We began with a nanobody modelled against a helical face and neighboring loop of large ribosomal subunit protein bL9c from Nemaliophycidae. Every structure and binding effect here was computed, not measured.

The target: MAKKKIQIILNSTQKHLGQSGSVLQVAQGYARNYLFPQKLAEPVTKHRLNYIQHKKTQEDLLNKEKRKVAIDIKSQLEAIYKFSIKRKVSDKNSIFGSVTDKDIVDIISQTTGITLHKPHIEIPPIKTIGLYDICITLVNEVNINLKLQILPETTQ

The starting binder: DVQLVESGGGLVQPGGSLRLSCAASGFTSSIKNMGWFRQAPGKEREFIGAINNPIGVIYYAISERGRFTISRDNSKNTLYLQMNSLRPEDTAVYYCAASLSSIPFRGSAEDVDYWGQGTLVTVSS

Here is the predicted structure of the unmutated complex.
Amino acid sequence: MAKKKIQIILNSTQKHLGQSGSVLQVAQGYARNYLFPQKLAEPVTKHRLNYIQHKKTQEDLLNKEKRKVAIDIKSQLEAIYKFSIKRKVSDKNSIFGSVTDKDIVDIISQTTGITLHKPHIEIPPIKTIGLYDICITLVNEVNINLKLQILPETTQ
Amino acid sequence: DVQLVESGGGLVQPGGSLRLSCAASGFTSSIKNMGWFRQAPGKEREFIGAINNPIGVIYYAISERGRFTISRDNSKNTLYLQMNSLRPEDTAVYYCAASLSSIPFRGSAEDVDYWGQGTLVTVSS
Repeated sequence: MAKKKIQIILNSTQKHLGQSGSVLQVAQGYARNYLFPQKLAEPVTKHRLNYIQHKKTQEDLLNKEKRKVAIDIKSQLEAIYKFSIKRKVSDKNSIFGSVTDKDIVDIISQTTGITLHKPHIEIPPIKTIGLYDICITLVNEVNINLKLQILPETTQ
Repeated sequence: DVQLVESGGGLVQPGGSLRLSCAASGFTSSIKNMGWFRQAPGKEREFIGAINNPIGVIYYAISERGRFTISRDNSKNTLYLQMNSLRPEDTAVYYCAASLSSIPFRGSAEDVDYWGQGTLVTVSS
């Protein structure tokens, strides 16, 4: 006959069991004689287990929605692929100043009407005019790979 | 159901500024996009811009470049339109719009699931 097991929720992080809030199956005697008396865990009810699962399901749905939006944006930006910024130049085509995340957000917005909100952008060192690879991440698992062209600024 | 109520319209002189508000009520958790359209007399409704609620990306009509700013206050389910450097041709009824689709609002009135009543903005000396 197998020993009885019971579901419990940890009230605090236990190195050998898991993080606070985790749902575990443990031997009933271990829970009754050690975990519950010391307030290290509490019994899981059906209602509480259903609540935890519902909350997780809502988080998963939200993440799927974010990914769908990010993939749609990726498709639109990668269809254009190359974005151009003009900079004042010195001798040997060196640019003055730096190219920042804001510069990239601005050129994308001016070109497409899409204004990215606090994107993570991997920008290589840009010191001269030329063509550079940049990578924009809106959400985990969705990377947008574009070309950034730096052109000399001219009058008229 | 979802209800959208615009406010903040009125008379303003050319070069002036105005901020419109749109308060959403009802089943607001279902709203995935909120945006603004306008309709001048004798013209079709024109898309201004929208925000995608899941990731906060804002999309503007390319014809409107930099005078108008869309923002939201998620705690109040309120969308704003800040209009600067107003011109007589900006005179129109401004409509709040909402979409239940997760895909970013594409600027077509046919994609709108809910409309507000509209608020009149008049730009005149």

Numbering is sequential along each chain, with no antibody scheme. The binder's CDR2 covered a hydrophobic patch formed by target V69, I73, I114 and L116, while binder I58 and Y60 made backbone hydrogen bonds to target T115 and G113. Binder K32 and R106 formed salt bridges with target E65 and D72. Each variant was compared with the best design so far, the reference.

## Variant 1: I55L+S108R

Binder I55 rested against target K66 and V69, while S108 had no stable partner. The pair was predicted to be advantageous and became the reference. L55 kept both contacts and added target A70, and binder P54 now met target K66. R108 stayed unengaged, so leucine's fit was the likelier cause, though it was not tested alone.

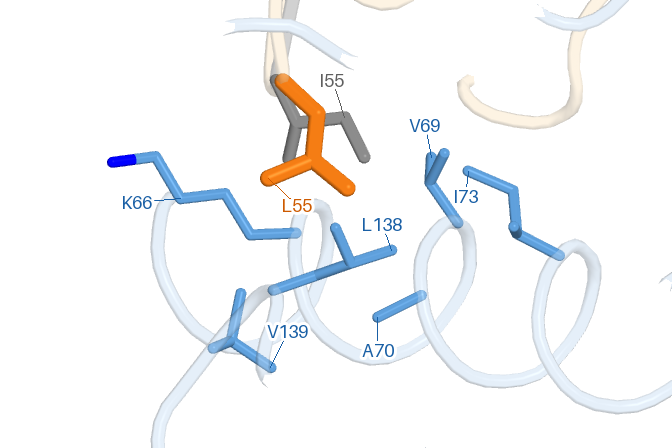
I55L beside target K66, V69 and A70, with the old side chain gray, the new one orange and target residues blue. Here and below, any dashes link polar atoms that lie close in one sampled model; the text goes by what most predictions agree on, which may be fewer bonds.

## Variant 2: V57T+P104E

Binder V57 lay against target I73, and P104 grazed target D72. This variant ranked far lower and was set aside. It could not be placed reliably on the target. A hydroxyl in the hydrophobic patch or an acid near D72 might each have been costly.

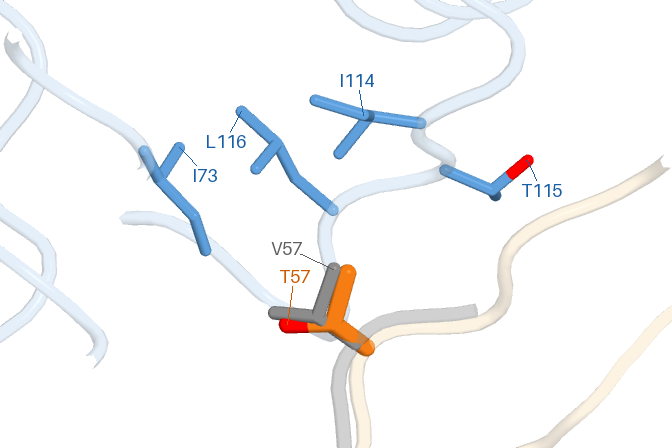
V57T with target I73, I114, T115 and L116.

## Variant 3: P54L+I58K

Binder P54 touched target K66, and I58 paired its backbone with target T115. These edits were expected to enhance affinity, and both joined the reference. L54 leaned on target E65, which binder K32 released. K58 kept the backbone bond, and framework R65 gained a hydrogen bond to the backbone of target Q110. The new contacts may have outweighed the lost salt bridge.

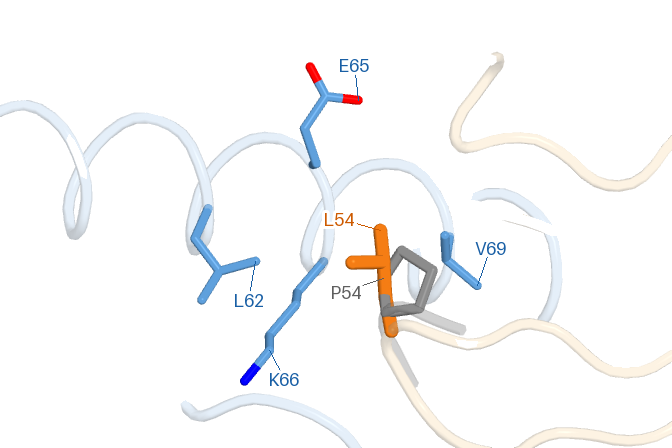
P54L with target L62, E65, K66 and V69.

## Variant 4: V57K+Y59N

Binder V57 covered target I73 and L116, and Y59 covered target I114. The result was a much poorer predicted binder, with no dependable pose. Burying a charge and removing an aromatic ring both seemed ill suited to this nonpolar surface.

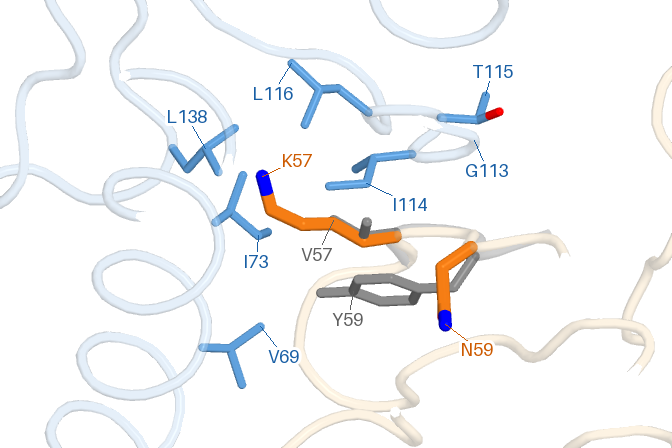
V57K+Y59N laid onto the reference pose, near target I73, I114 and L116.

## Variant 5: V57Y+S102R

Binder V57 sat on target I73 and L116, while S102 hydrogen-bonded to target E65. Replacing them was expected to hurt. Y57 touched target V69, I73 and I114 but left L116. R102 met target K68 and V69 and bridged to D72, while binder R106 lost that bridge and N52 lost its V69 contact. The larger residues apparently displaced useful interactions.

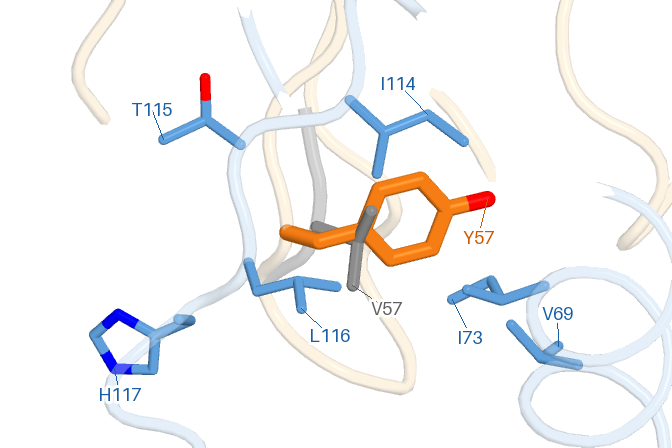
V57Y among target V69, I73, I114 and L116.

## Variant 6: S102H+P104R

Binder S102 bonded to target E65, whereas P104 had no lasting contact. The variant ranked lower. H102 touched target V69, R104 found no steady partner, and binder L54 gained target K66. Losing the serine's hydrogen bond was one plausible cost.

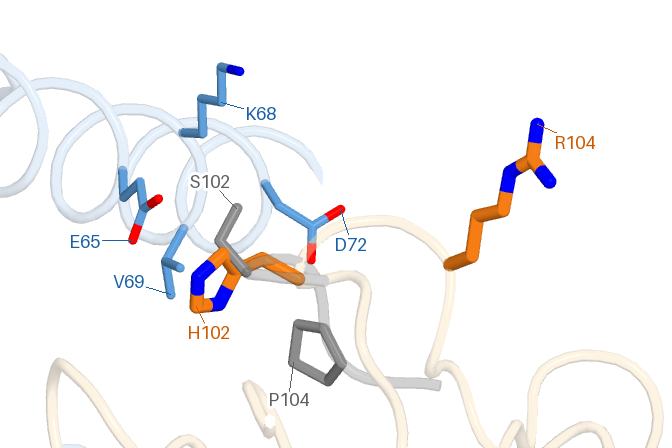
S102H+P104R with target E65, K68, V69 and D72.

## Variant 7: N52F+V57F

Binder N52 contacted target V69, beside V57 on target I73 and L116. Two phenylalanines were predicted to be severely damaging. F52 scarcely reached V69, although F57 kept its partners and added target H117 and L138. The rings may have been too bulky for CDR2 to seat well.

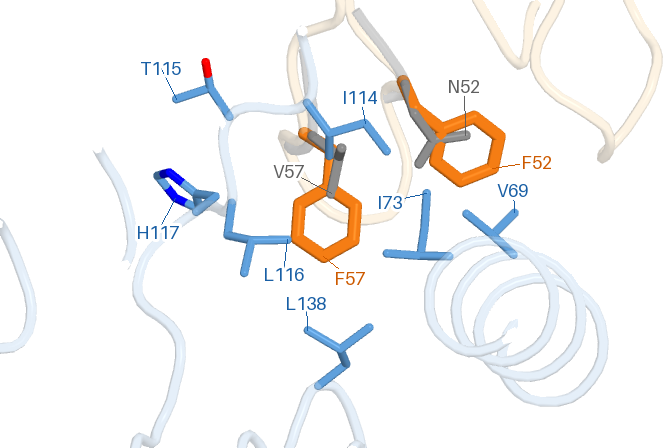
N52F+V57F with target V69, I73, L116, H117 and L138.

## Variant 8: G56I+R106N

Binder G56 skimmed target T115 and H117, and R106 paired with target D72. The edits were expected to reduce affinity. I56 settled against target H117 and binder L54 gained target V69, but N106 only brushed target Q76. The added packing probably could not repay the missing salt bridge.

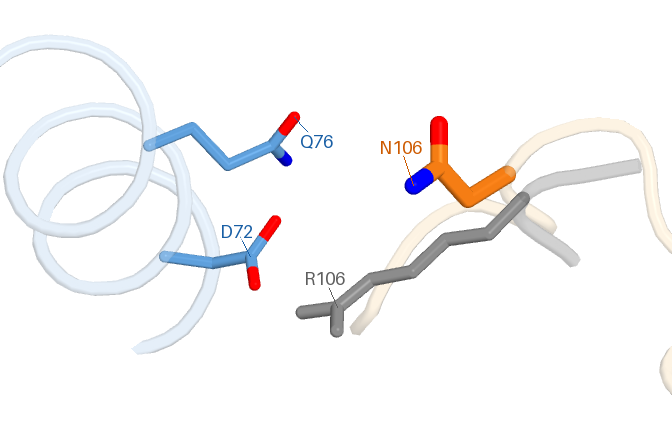
R106N with target D72 and Q76.

## Variant 9: G56R+I103Y

Binder G56 lay loosely by target T115 and H117, and I103 rested on target K68. This pair was predicted to be tolerated, ranking about level, so the reference stayed. R56 contacted target H117 and Y103 shifted to target D72, suggesting some freedom at both positions.

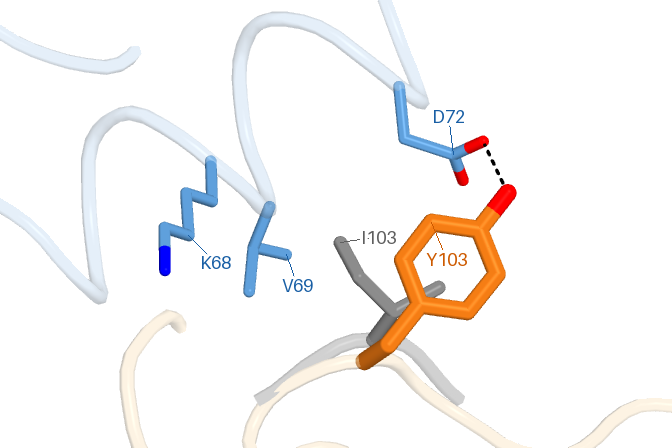
I103Y with target K68, V69 and D72.

## Variant 10: L54E+S102Y

Binder L54 and S102 both touched target E65, the serine with a hydrogen bond. The variant ranked far below the reference. E54 put a negative charge beside E65, and Y102 contacted target E65 and K68 without that bond. Repulsion and the lost bond likely outweighed the gains, which included a restored salt bridge from binder K32.

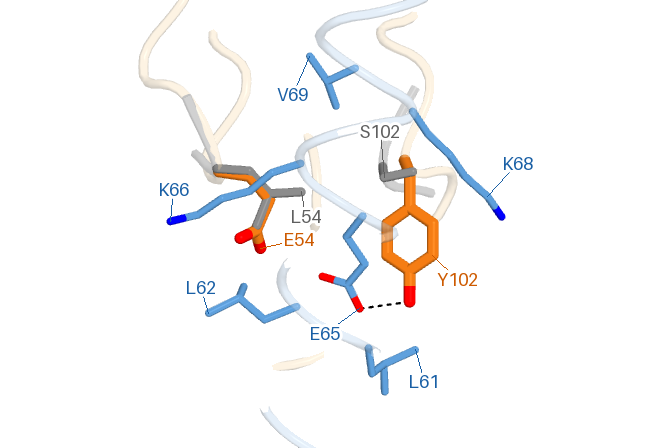
L54E+S102Y with target E65, K66, K68 and V69.

## Variant 11: Y59N+R106V

Binder Y59 lay on target I114, and R106 bridged to target D72. Changing both gave a poorer predicted binder. N59 only grazed the target loop and V106 hardly reached target Q76, though binder P104 gained target V69. Both replacements seemed too short, and valine offered no charge.

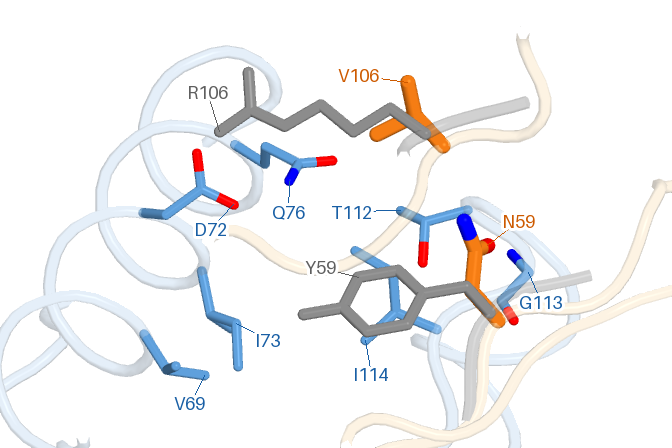
Y59N+R106V with target D72, Q76 and I114.

## Variant 12: Y59M+S102Y

Here the original contacts were binder Y59 with target I114 and binder S102 with target E65. The combination was predicted to be damaging. Both new residues kept those partners, and binder P104 reached target V69, but the hydrogen bond to E65 disappeared. That loss, or the missing ring at binder position 59, could have been responsible.

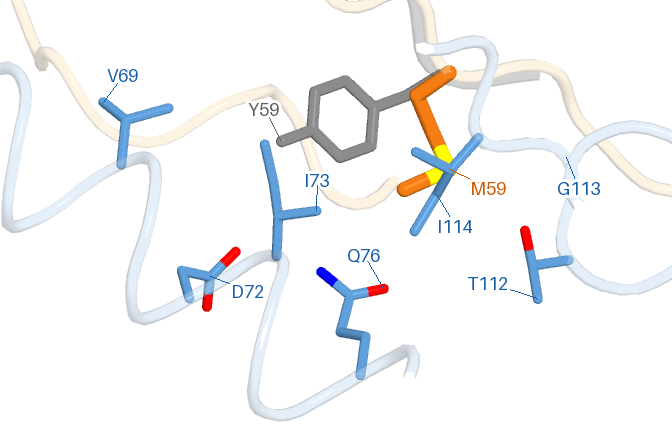
Y59M with target I73, G113 and I114.

## Variant 13: L55D+K58T

Binder L55 nestled among target K66, V69 and A70, while K58 held target T115 through its backbone. These edits were expected to reduce affinity sharply, and no trustworthy pose emerged. A short, charged aspartate in leucine's nonpolar seat was the likelier problem, since backbone bonds depend less on the side chain.

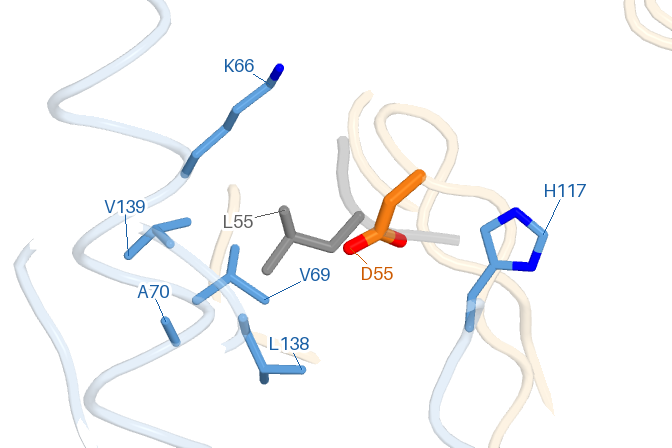
L55D laid onto the reference pose, near target K66, V69 and A70.

## Variant 14: V57S+K58T

Binder V57 engaged target I73 and L116, next to K58's backbone bond with target T115. This variant ranked lower. T58 kept that bond and added another to T115, and binder L54 and P104 gained contacts, but S57 made only glancing ones. Losing valine's hydrophobic packing probably dominated.

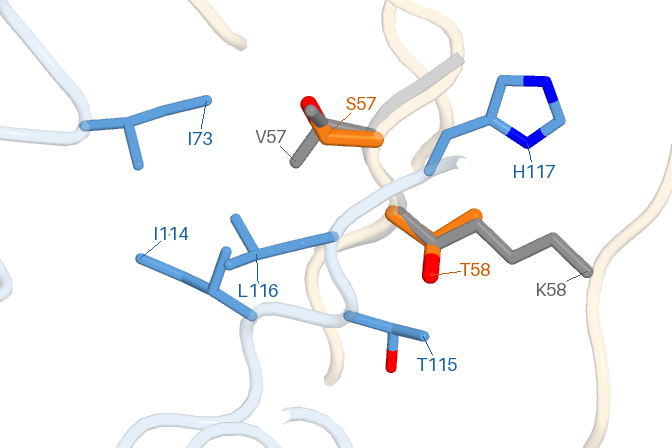
V57S+K58T with target I73, T115 and L116.

## Variant 15: N52F+Y59N

Binder N52 sat against target V69, and Y59 against target I114. Together the edits were expected to hurt badly. F52 still met V69, but N59 barely reached the target loop. Binder K32 and L54 gained helix contacts, while S102 lost its packing with target E65. Added bulk on one side and less on the other may have unsettled the fit.

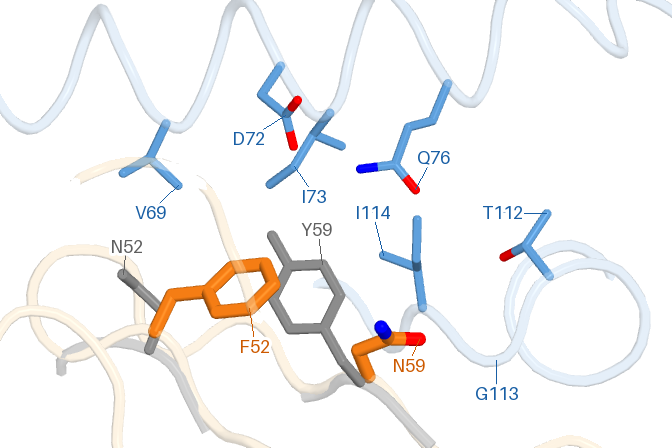
N52F+Y59N with target V69, T112, G113 and I114.

## Variant 16: L55E+P104V

Binder L55 contacted target K66, V69 and A70, and P104 had no regular partner. The outcome was a far poorer predicted binder. E55 lost A70, V104 just brushed target D72, and binder S102 loosened against target E65, although R106 gained target Q76. As with aspartate, burying an acid at binder position 55 was the likely penalty.

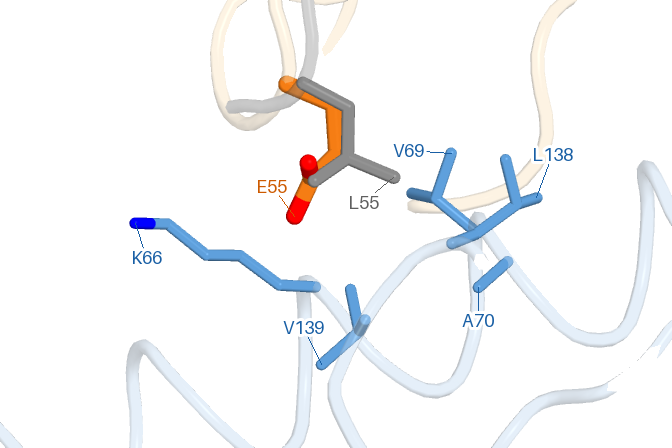
L55E with target K66, V69 and A70.

## The resulting design and the target's preferences

Variant 3, carrying P54L+L55 in its CDR2 and the full edit set P54L+I55L+I58K+S108R, was the best overall and ranked far higher than the start.

Its sequence: DVQLVESGGGLVQPGGSLRLSCAASGFTSSIKNMGWFRQAPGKEREFIGAINNLLGVKYYAISERGRFTISRDNSKNTLYLQMNSLRPEDTAVYYCAASLSSIPFRGRAEDVDYWGQGTLVTVSS

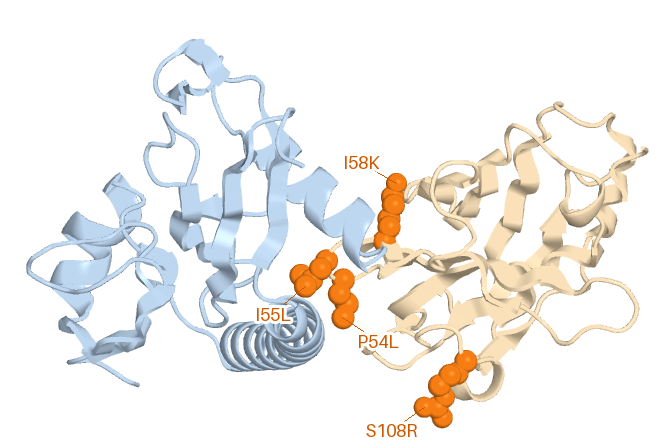
The final complex, with the target pale blue, the binder pale orange and side chains that differ from the start as orange spheres.

The predictions favored a closely fitted hydrophobic CDR2: L55 against target K66, V69 and A70, compact V57 on target I73 and L116, and aromatic Y59 on target I114. Alongside them, modestly sized N52 touched target V69 and uncharged L54 touched target E65.

Polar contacts framed this core. Binder positions 58 and 60 paired with the target loop's backbone, and binder R65 bonded to the backbone of target Q110, T111 and T112. In CDR3, the models preferred a small hydrogen-bond donor at 102 for target E65 and a long, positive side chain at 106 for target D72.

Because edits came in pairs, these preferences remained inferences. Taken together, the predictions argued against acids at binder positions 54 and 55, polar or bulky residues at 57, large side chains at 52 and 102, and giving up the ring at 59 or the charge at 106.